Mutating a minibinder against a bacterial GIY-YIG domain-containing protein

The starting design was an 84-residue minibinder that laid its last strand alongside a strand of the target, a bacterial GIY-YIG domain-containing protein, and rested its helix on a target helix. All structures and binding effects described here were predicted, and none were measured.

Target sequence: MPPSEHEPGPPRPWFLYVLRCAGGALYTGVSTDVARRYRQHQAGKGARYTRLHPPSAIALVIEYPDRSTALKAEYAFKQLSAAAKRDFLARHGDAAG

Starting binder sequence: EPVEPTRRELRRARRAARAVMRDIRRIYRRNGRPVRVRLVFEEADEEDIYFSLYVFSLDGEPLAVWDLAVLKDSGDPDLSTATQ

The predicted pose of the binder on its target:
């Protein structure tokens, strides 16, 4: 059954976020409410990785106009080498960025 | 604390999850890595239903696991994964 082409409700911003986790690891996600999702990760909910490696900080939040765009950005970030990820965070996630 | 979701909540959440799965398959394919995605219910609490999305190459090699949280009230999904 082909999906009907219907304009969705008002667009909602989506955010790419990156967490700094125990052990120096990074955890990336997309959400409409980063603070809420961060609290879920802190409580050990819904993600085995952050349950084992609790987050200590939100390193980056970037707004995108929709989910598809945010997901593309998340995929691209995941493909970066560890060094490139750290360079990206230094440019975009800190006061220097 | 875990809570058993209603059938309506689960149907809505699975519908949202299928849309996310389509997005993931599209992104991987556009990057030359066509995949199969398997949806697994993990748990639910009062506000969210949580799934895992297992991503495999067409040959069955595991590539990634994405963590998905779907708000019961709106069906809005949040998607995340570990990066190294």
């Amino acid at each position: 059954m082909p999906p009907s082409e219907h304009e969705p409700g008002p667009p909602r911003p989506w955010f790419l976020y990156v967490l700094r986790c125990a052990g120096g690891a990074l955890y990336t996600g997309v959400s409409t409410d980063v603070a809420r999702r961060y609290r879920q990760h802190q409580a050990g909910k819904g993600a085995r990785y952050t349950r084992l490696h609790p987050p200590s900080a939100i390193a980056l939040v970037i707004e995108y106009p929709d989910r598809s765009t945010a997901l593309k950005a998340e995929y691209a970030f995941k493909q970066l080498s560890a060094a490139a990820k750290r360079d990206f965070l230094a440019r975009h996630g800190d006061a220097a960025g | 604390e875990p809570v058993e979701p209603t059938r309506r909540e689960l149907r809505r959440a699975r519908r949202a999850a299928r849309a996310v799965m389509r997005d993931i398959r599209r992104i991987y394919r556009r990057n030359g890595r066509p995949v199969r995605v398997r949806l697994v219910f993990e748990e639910a609490d009062e506000e969210d239903i949580y799934f895992s999305l297992y991503v495999f190459s067409l040959d069955g090699e595991p590539l990634a696991v994405w963590d998905l949280a779907v708000l019961k009230d709106s069906g809005d999904p949040d998607l995340s994964t570990a990066t190294q």

In the paired strands, binder L79, T81 and T83 made backbone hydrogen bonds with target V30, T28 and L26. On the binder helix, D23 formed a salt bridge with target R67, and I27 lay against target L71, K72 and Y75. An acidic stretch of the binder, including D45, E47 and D48, met target K45 and R36. Each round mutated the best design so far, called the parent.

Round 1 introduced A19S and T81S, and the result was superior to the start by the score. On the helix, A19 had only grazed target R67, whereas the hydroxyl of S19 hydrogen-bonded to it. S81 kept the strand pairing with target T28 and the hydrogen bond to target K78, giving up packing on K78 but adding a bond to T28. Either mutation could have helped, and both were carried forward.

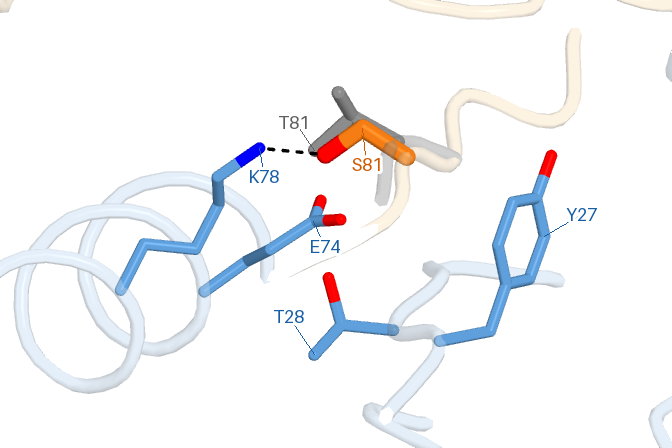
T81S beside target Y27, T28, E74 and K78, with the old side chain gray, the new one orange and target residues blue. Here and below, any dashes link polar atoms that lie close in one sampled model; the text counts only contacts that most of the models share.

Round 2 tried D67I and D78R, which proved far inferior by the score and were dropped. Isoleucine, in the third strand, could not keep D67's hydrogen bond to target Y27. D78, in the last strand, had bonded to target Y17 and S31 and paired with target R37. Arginine lost these contacts, reached target T32 and brought a positive charge near target R12, a likely source of repulsion.

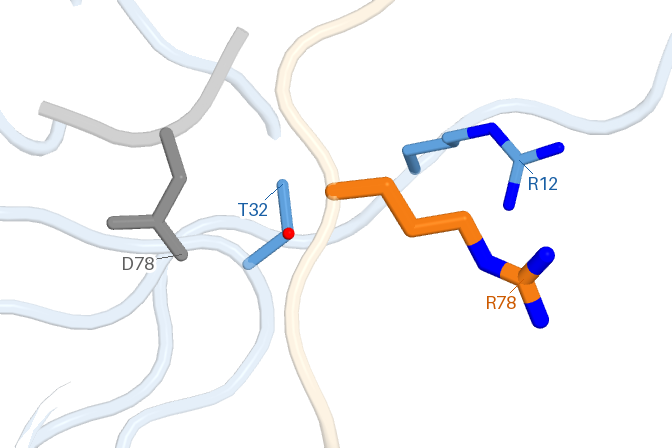
D78R near target R12 and T32, with the old binder laid onto the new pose.

In round 3, D78S and A82L gave a design superior by the score, and it became the parent. S78 still hydrogen-bonded to target S31 and touched target R37, although the salt bridge was gone. L82 lay against target Y27 and Y49 as alanine had, plausibly covering more of their rings. Elsewhere, binder R33 gained hydrogen bonds to target Y75 and Q79.

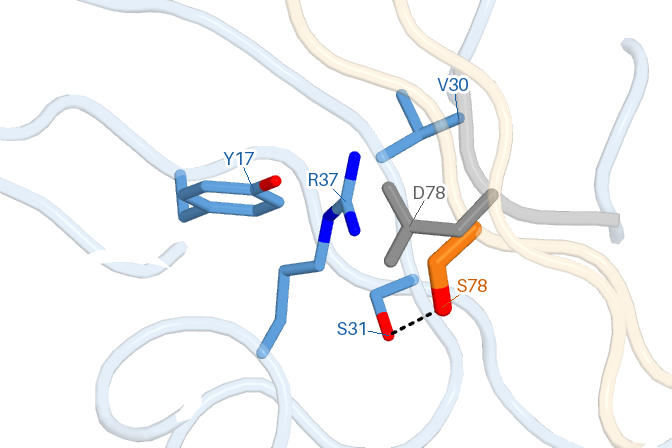
D78S with target Y17, V30, S31 and R37.

Round 4 combined Y50Q, D67L and L82W; the variant was inferior by the score and was set aside. In the second strand, Q50 lost the tyrosine's hydrogen bond to target Q40 and its packing on target K45. L67 gave up the bond to target Y27, and W82 touched target A25 in place of Y49. Any of these could have contributed.

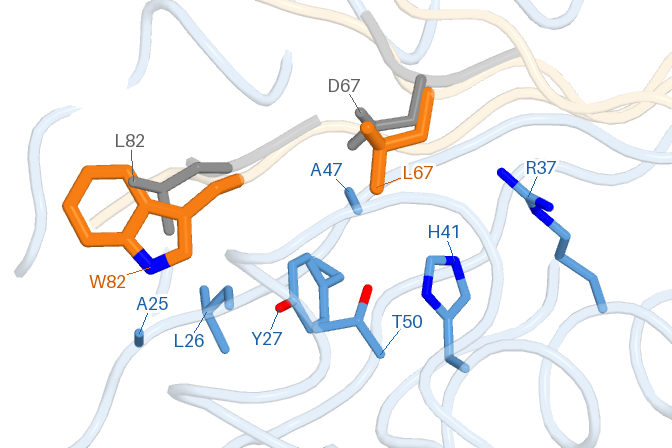
D67L and L82W among target A25, Y27, R37 and A47.

Round 5, with I27A, N31S and D48T, was far inferior by the score, so the parent stayed. Of the isoleucine's partners, target L71, K72 and Y75, alanine reached only Y75. T48 kept a hydrogen bond to target Q40 but had no charge to pair with target R36. A new bond from S31 to target Y75 apparently did not offset the lost packing and charge.

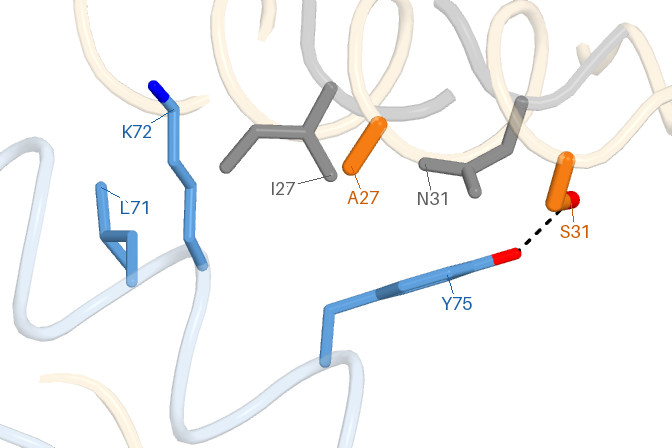
I27A and N31S opposite target L71, K72 and Y75.

Round 6 paired I27R with A69E. By the score this was far inferior, and neither was kept. E69, in the third strand, made a salt bridge with target R37, which alanine had hardly reached. However, R27 lost contact with target L71 and the binder shifted, suggesting that a long charged side chain was a poor substitute for isoleucine between the helices.

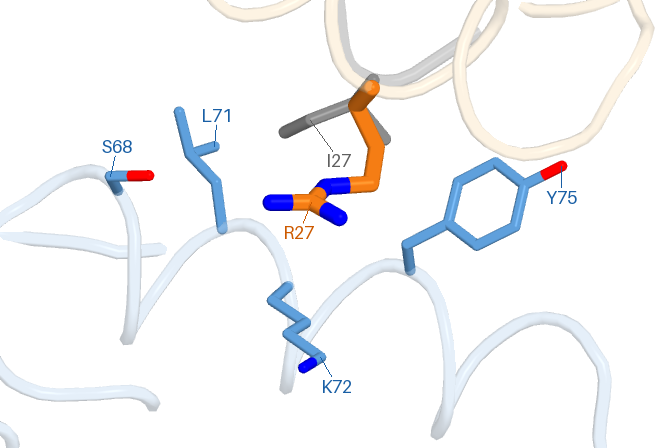
I27R with target S68, L71, K72 and Y75.

V20D and L82Y, in round 7, were inferior by the score and were discarded. On the helix, D20 turned packing against target R67 into a salt bridge, while Y82 touched target Y27 and Y49 just as leucine had. These contacts did not explain the decline, though binder I27 also lost touch with target K72.

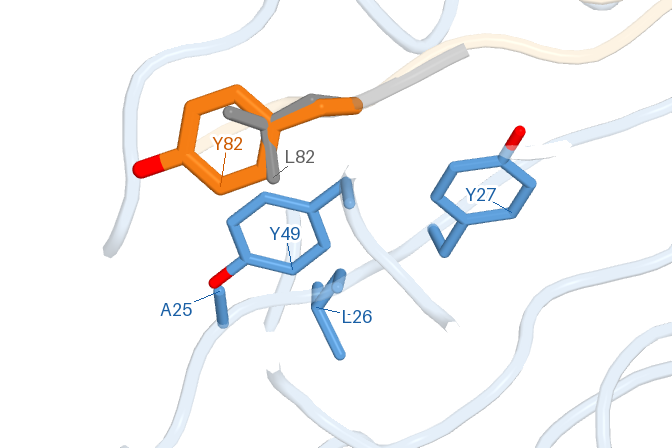
L82Y beside target A25, L26, Y27 and Y49.

Round 8 tested I27V, Y28Q and L79V, a set inferior by the score that left the parent in place. Q28 still rested on target Y75, but both valines reached less than their predecessors. V27 lost target L71 and K72, and V79 kept its backbone pairing with target V30 without packing on it. Reduced hydrophobic contact was a plausible cause.

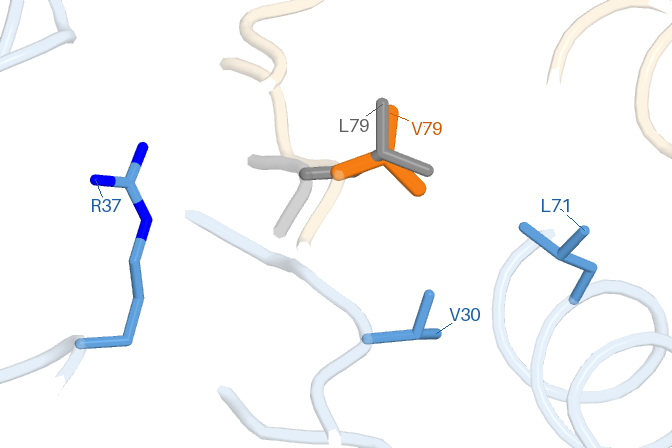
L79V near target V30, R37 and L71.

Round 9 brought S78Q and L79Q into the last strand. The design ranked inferior by the score and was not retained. Binder Q78 bonded to target T32 instead of S31, and binder Q79 lost the backbone bonds to target V30 and Y17. This end of the strand pairing appeared to have loosened.

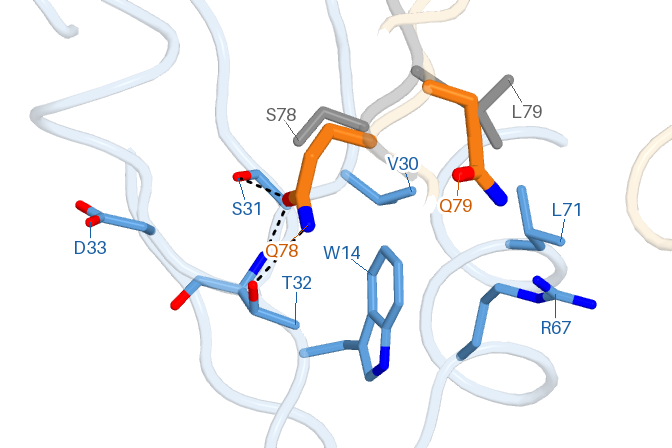
S78Q and L79Q with target W14, V30, S31 and T32.

In round 10, E43M and S81T left the score about level, and the parent was unchanged. Methionine removed a salt bridge from the first strand to target R51. T81 stayed paired with target T28 and packed on target K78 instead of hydrogen-bonding to it. Unless the effects cancelled, neither that salt bridge nor the choice between serine and threonine mattered much.

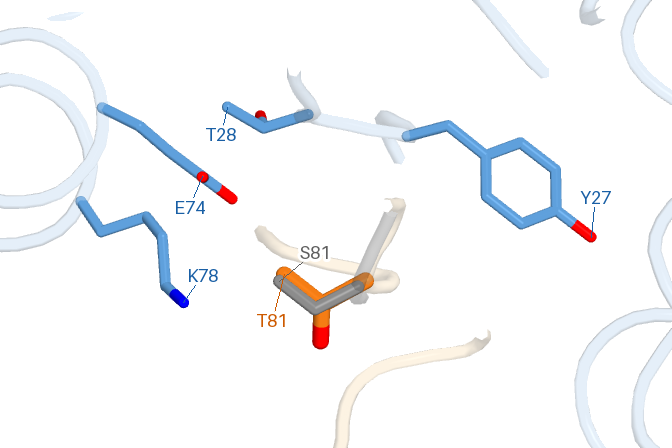
S81T beside target Y27, T28, E74 and K78.

Round 11 made P62L, W66R and T83S, which were roughly equivalent to the parent by the score and were not adopted. Loop position 62 had no lasting target contact in either form. R66, in the third strand, gained a salt bridge with target E74 but sat near the like charge of target K78, perhaps an even trade. S83 held on to target L26 while losing target T28, F77 and K85.

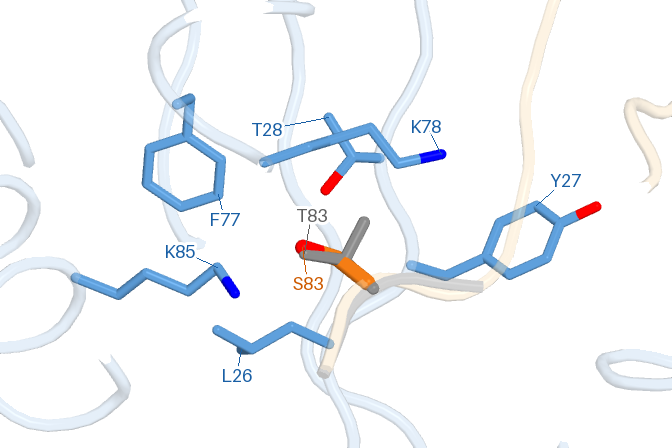
T83S among target L26, T28, F77 and K85.

N31L and L82F followed in round 12, came out inferior by the score and were dropped. L31 lay on target Y75 as asparagine had, and F82 kept target Y27 and Y49 while adding A25. The contacts offered no clear cause. Still, every aromatic tried at binder position 82 had accompanied a decline, hinting that leucine fitted better, although none was tested alone.

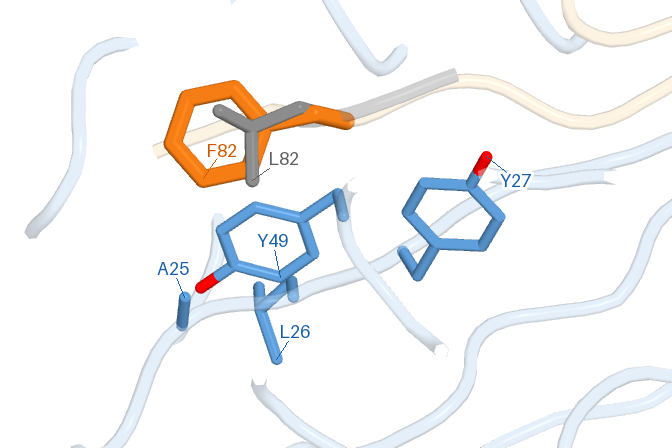
L82F with target A25, L26, Y27 and Y49.

Round 13 combined N31L, S80N and T83N, and the outcome was far inferior by the score; the parent stood. N80 kept the serine's bonds to target R37 and H41 and added contacts with target Y17, T28 and G29. N83 exchanged a bond to target T28 for one to K85. L31 stayed on target Y75, which binder I27 no longer touched. The extra contacts at position 80 may have reflected crowding rather than a better fit.

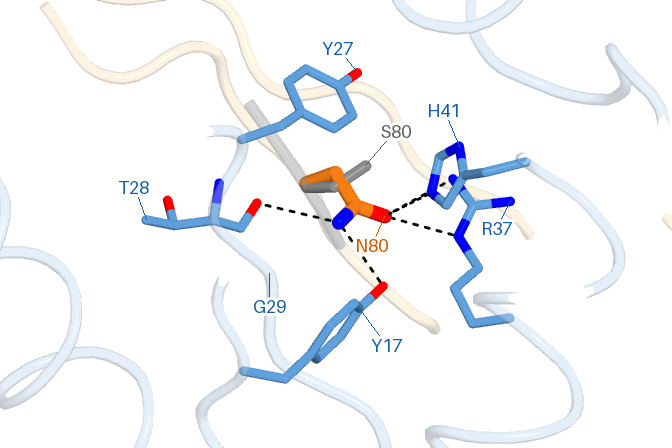
S80N surrounded by target Y17, Y27, T28, G29, R37 and H41.

Round 14 tried Y50N, S81Y and Q84L, which were inferior by the score and went no further. Y81 spread over target T28, E74 and K78 but lost the hydrogen bond to K78, and the terminal L84 touched target A25 instead of K85. N50, like glutamine before it, lost target Q40 and K45, suggesting that the tyrosine's reach was useful.

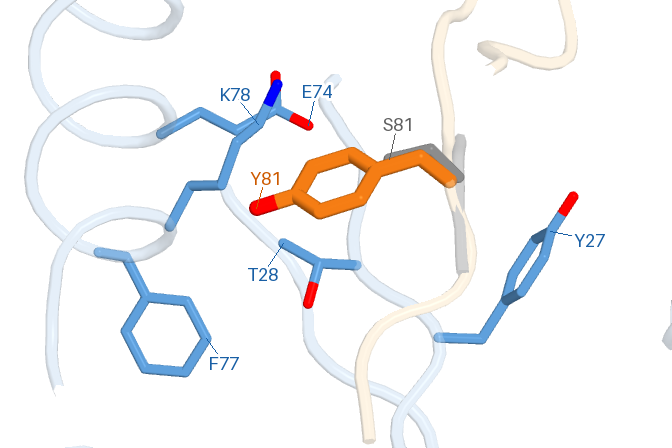
S81Y near target T28, E74, F77 and K78.

Round 15 changed the third strand with D67S and L71K. This design was superior by the score and became the parent. S67 gave up the aspartate's contacts with target Y27, G46 and A47, but added a side-chain hydrogen bond to target R37, which isoleucine and leucine could not have offered. Binder K71 still packed on target R36 despite their like charges. The serine seemed the likelier contributor, but the two were not separated.

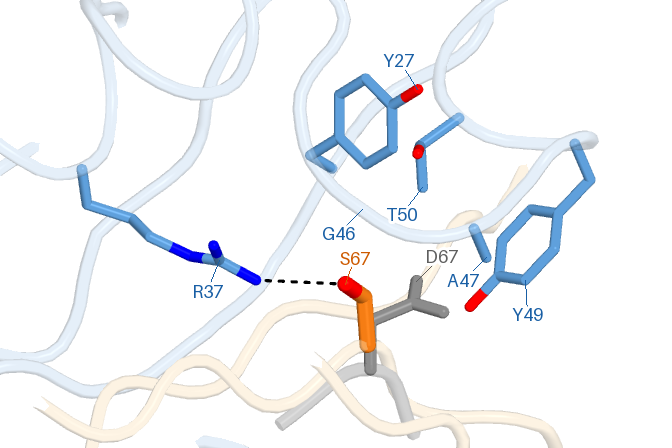
D67S with target Y27, R37, G46 and A47.

In round 16, W66V, D76E and T83D were together superior by the score, and all were carried forward. V66 no longer reached target E74, so the tryptophan's contact appeared dispensable. The longer E76 kept the salt bridge with target R12 and added a hydrogen bond and packing at target T32. D83 stayed paired with target L26 and formed a salt bridge with target K85. The last strand may thus have been better secured at both ends.

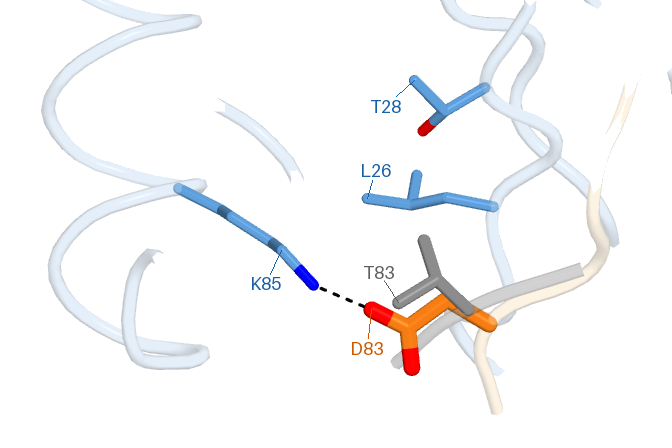
T83D beside target L26, T28 and K85.

Round 17 tested D23N and D48E, which were far inferior by the score and were rejected. The binder took a different pose. N23 lost the aspartate's salt bridge with target R67 and its packing on target L71, while E48 paired with target R48 instead of R36 and Q40. Although chemically modest, one or both mutations had apparently disturbed an anchor.

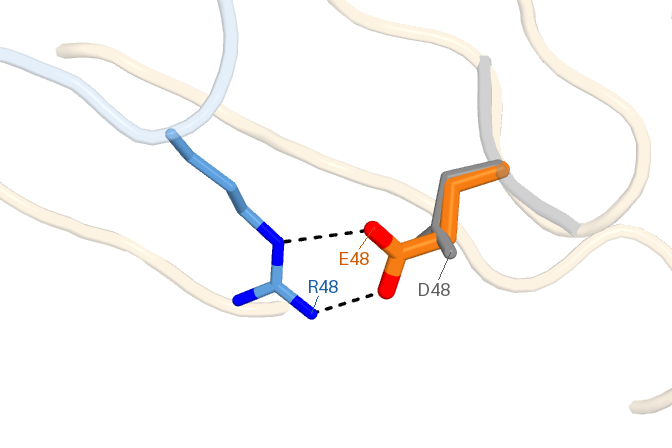
D48E and target R48, with the old binder laid onto the new pose.

Round 18 introduced D23K and E47D. By the score the variant was far inferior, and the parent remained. The pose again changed, and neither new residue held a stable contact, so their salt bridges to target R67 and R36 were lost. In the original pose, lysine would probably have been repelled by R67, and the shorter acid may have fallen short of R36.

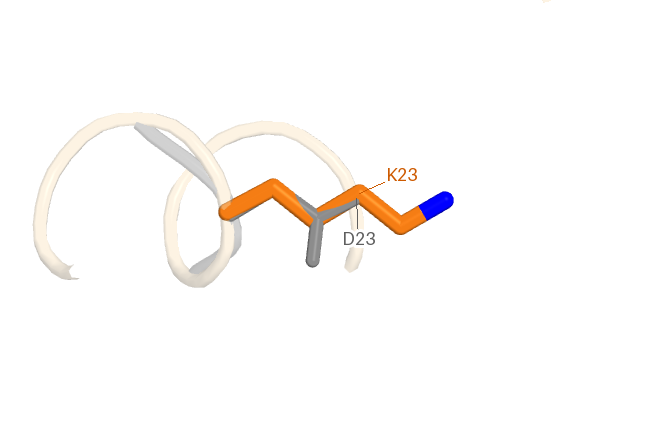
D23K with the old binder laid onto the new pose and no target residue close enough to draw.

The best design was the one from round 16, far superior to the start by the score and with a confidently predicted interface. It carried A19S, W66V, D67S, L71K, D76E, D78S, T81S, A82L and T83D.

Final binder sequence: EPVEPTRRELRRARRAARSVMRDIRRIYRRNGRPVRVRLVFEEADEEDIYFSLYVFSLDGEPLAVVSLAVKKDSGEPSLSSLDQ

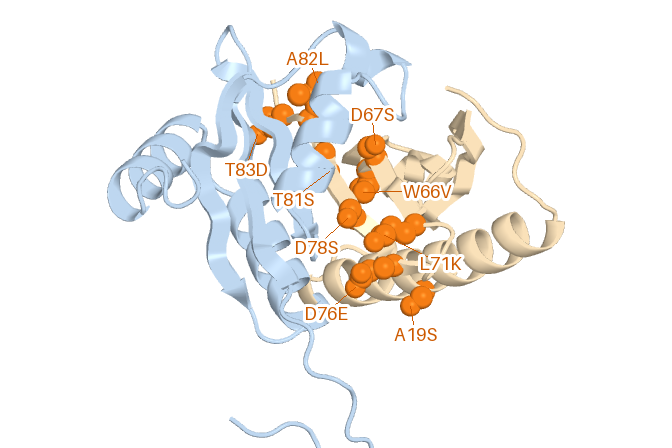
The whole final complex, with the target pale blue, the binder pale orange and side chains that differ from the start as orange spheres.

Because mutations always came in groups, the preferences at single positions remained inferences. The predictions favored a binder strand paired through positions 79, 81 and 83 with target V30, T28 and L26. Along it they favored leucine at 79 against target V30, leucine at 82 against target Y27 and Y49, and small polar side chains at 78, 80 and 81. Acids at binder 76 and 83 suited target R12 and K85, and a serine at binder 67 suited target R37.

Away from that strand, the predictions favored binder D23 opposite target R67, with S19 bonding nearby, and the full hydrophobic reach of binder I27 across target L71, K72 and Y75. They also favored keeping binder E47 and D48 at target R36, and binder Y50 at target Q40. The binder changes to avoid were removing or reversing the charge at 23, shrinking or charging 27, altering the acids at 47 and 48, and placing aromatics at 82, hydrophobic residues at 67 or larger side chains at 78 and 80. New salt bridges accompanied predicted gains only when the strand pairing, the helix packing and these acidic anchors were preserved.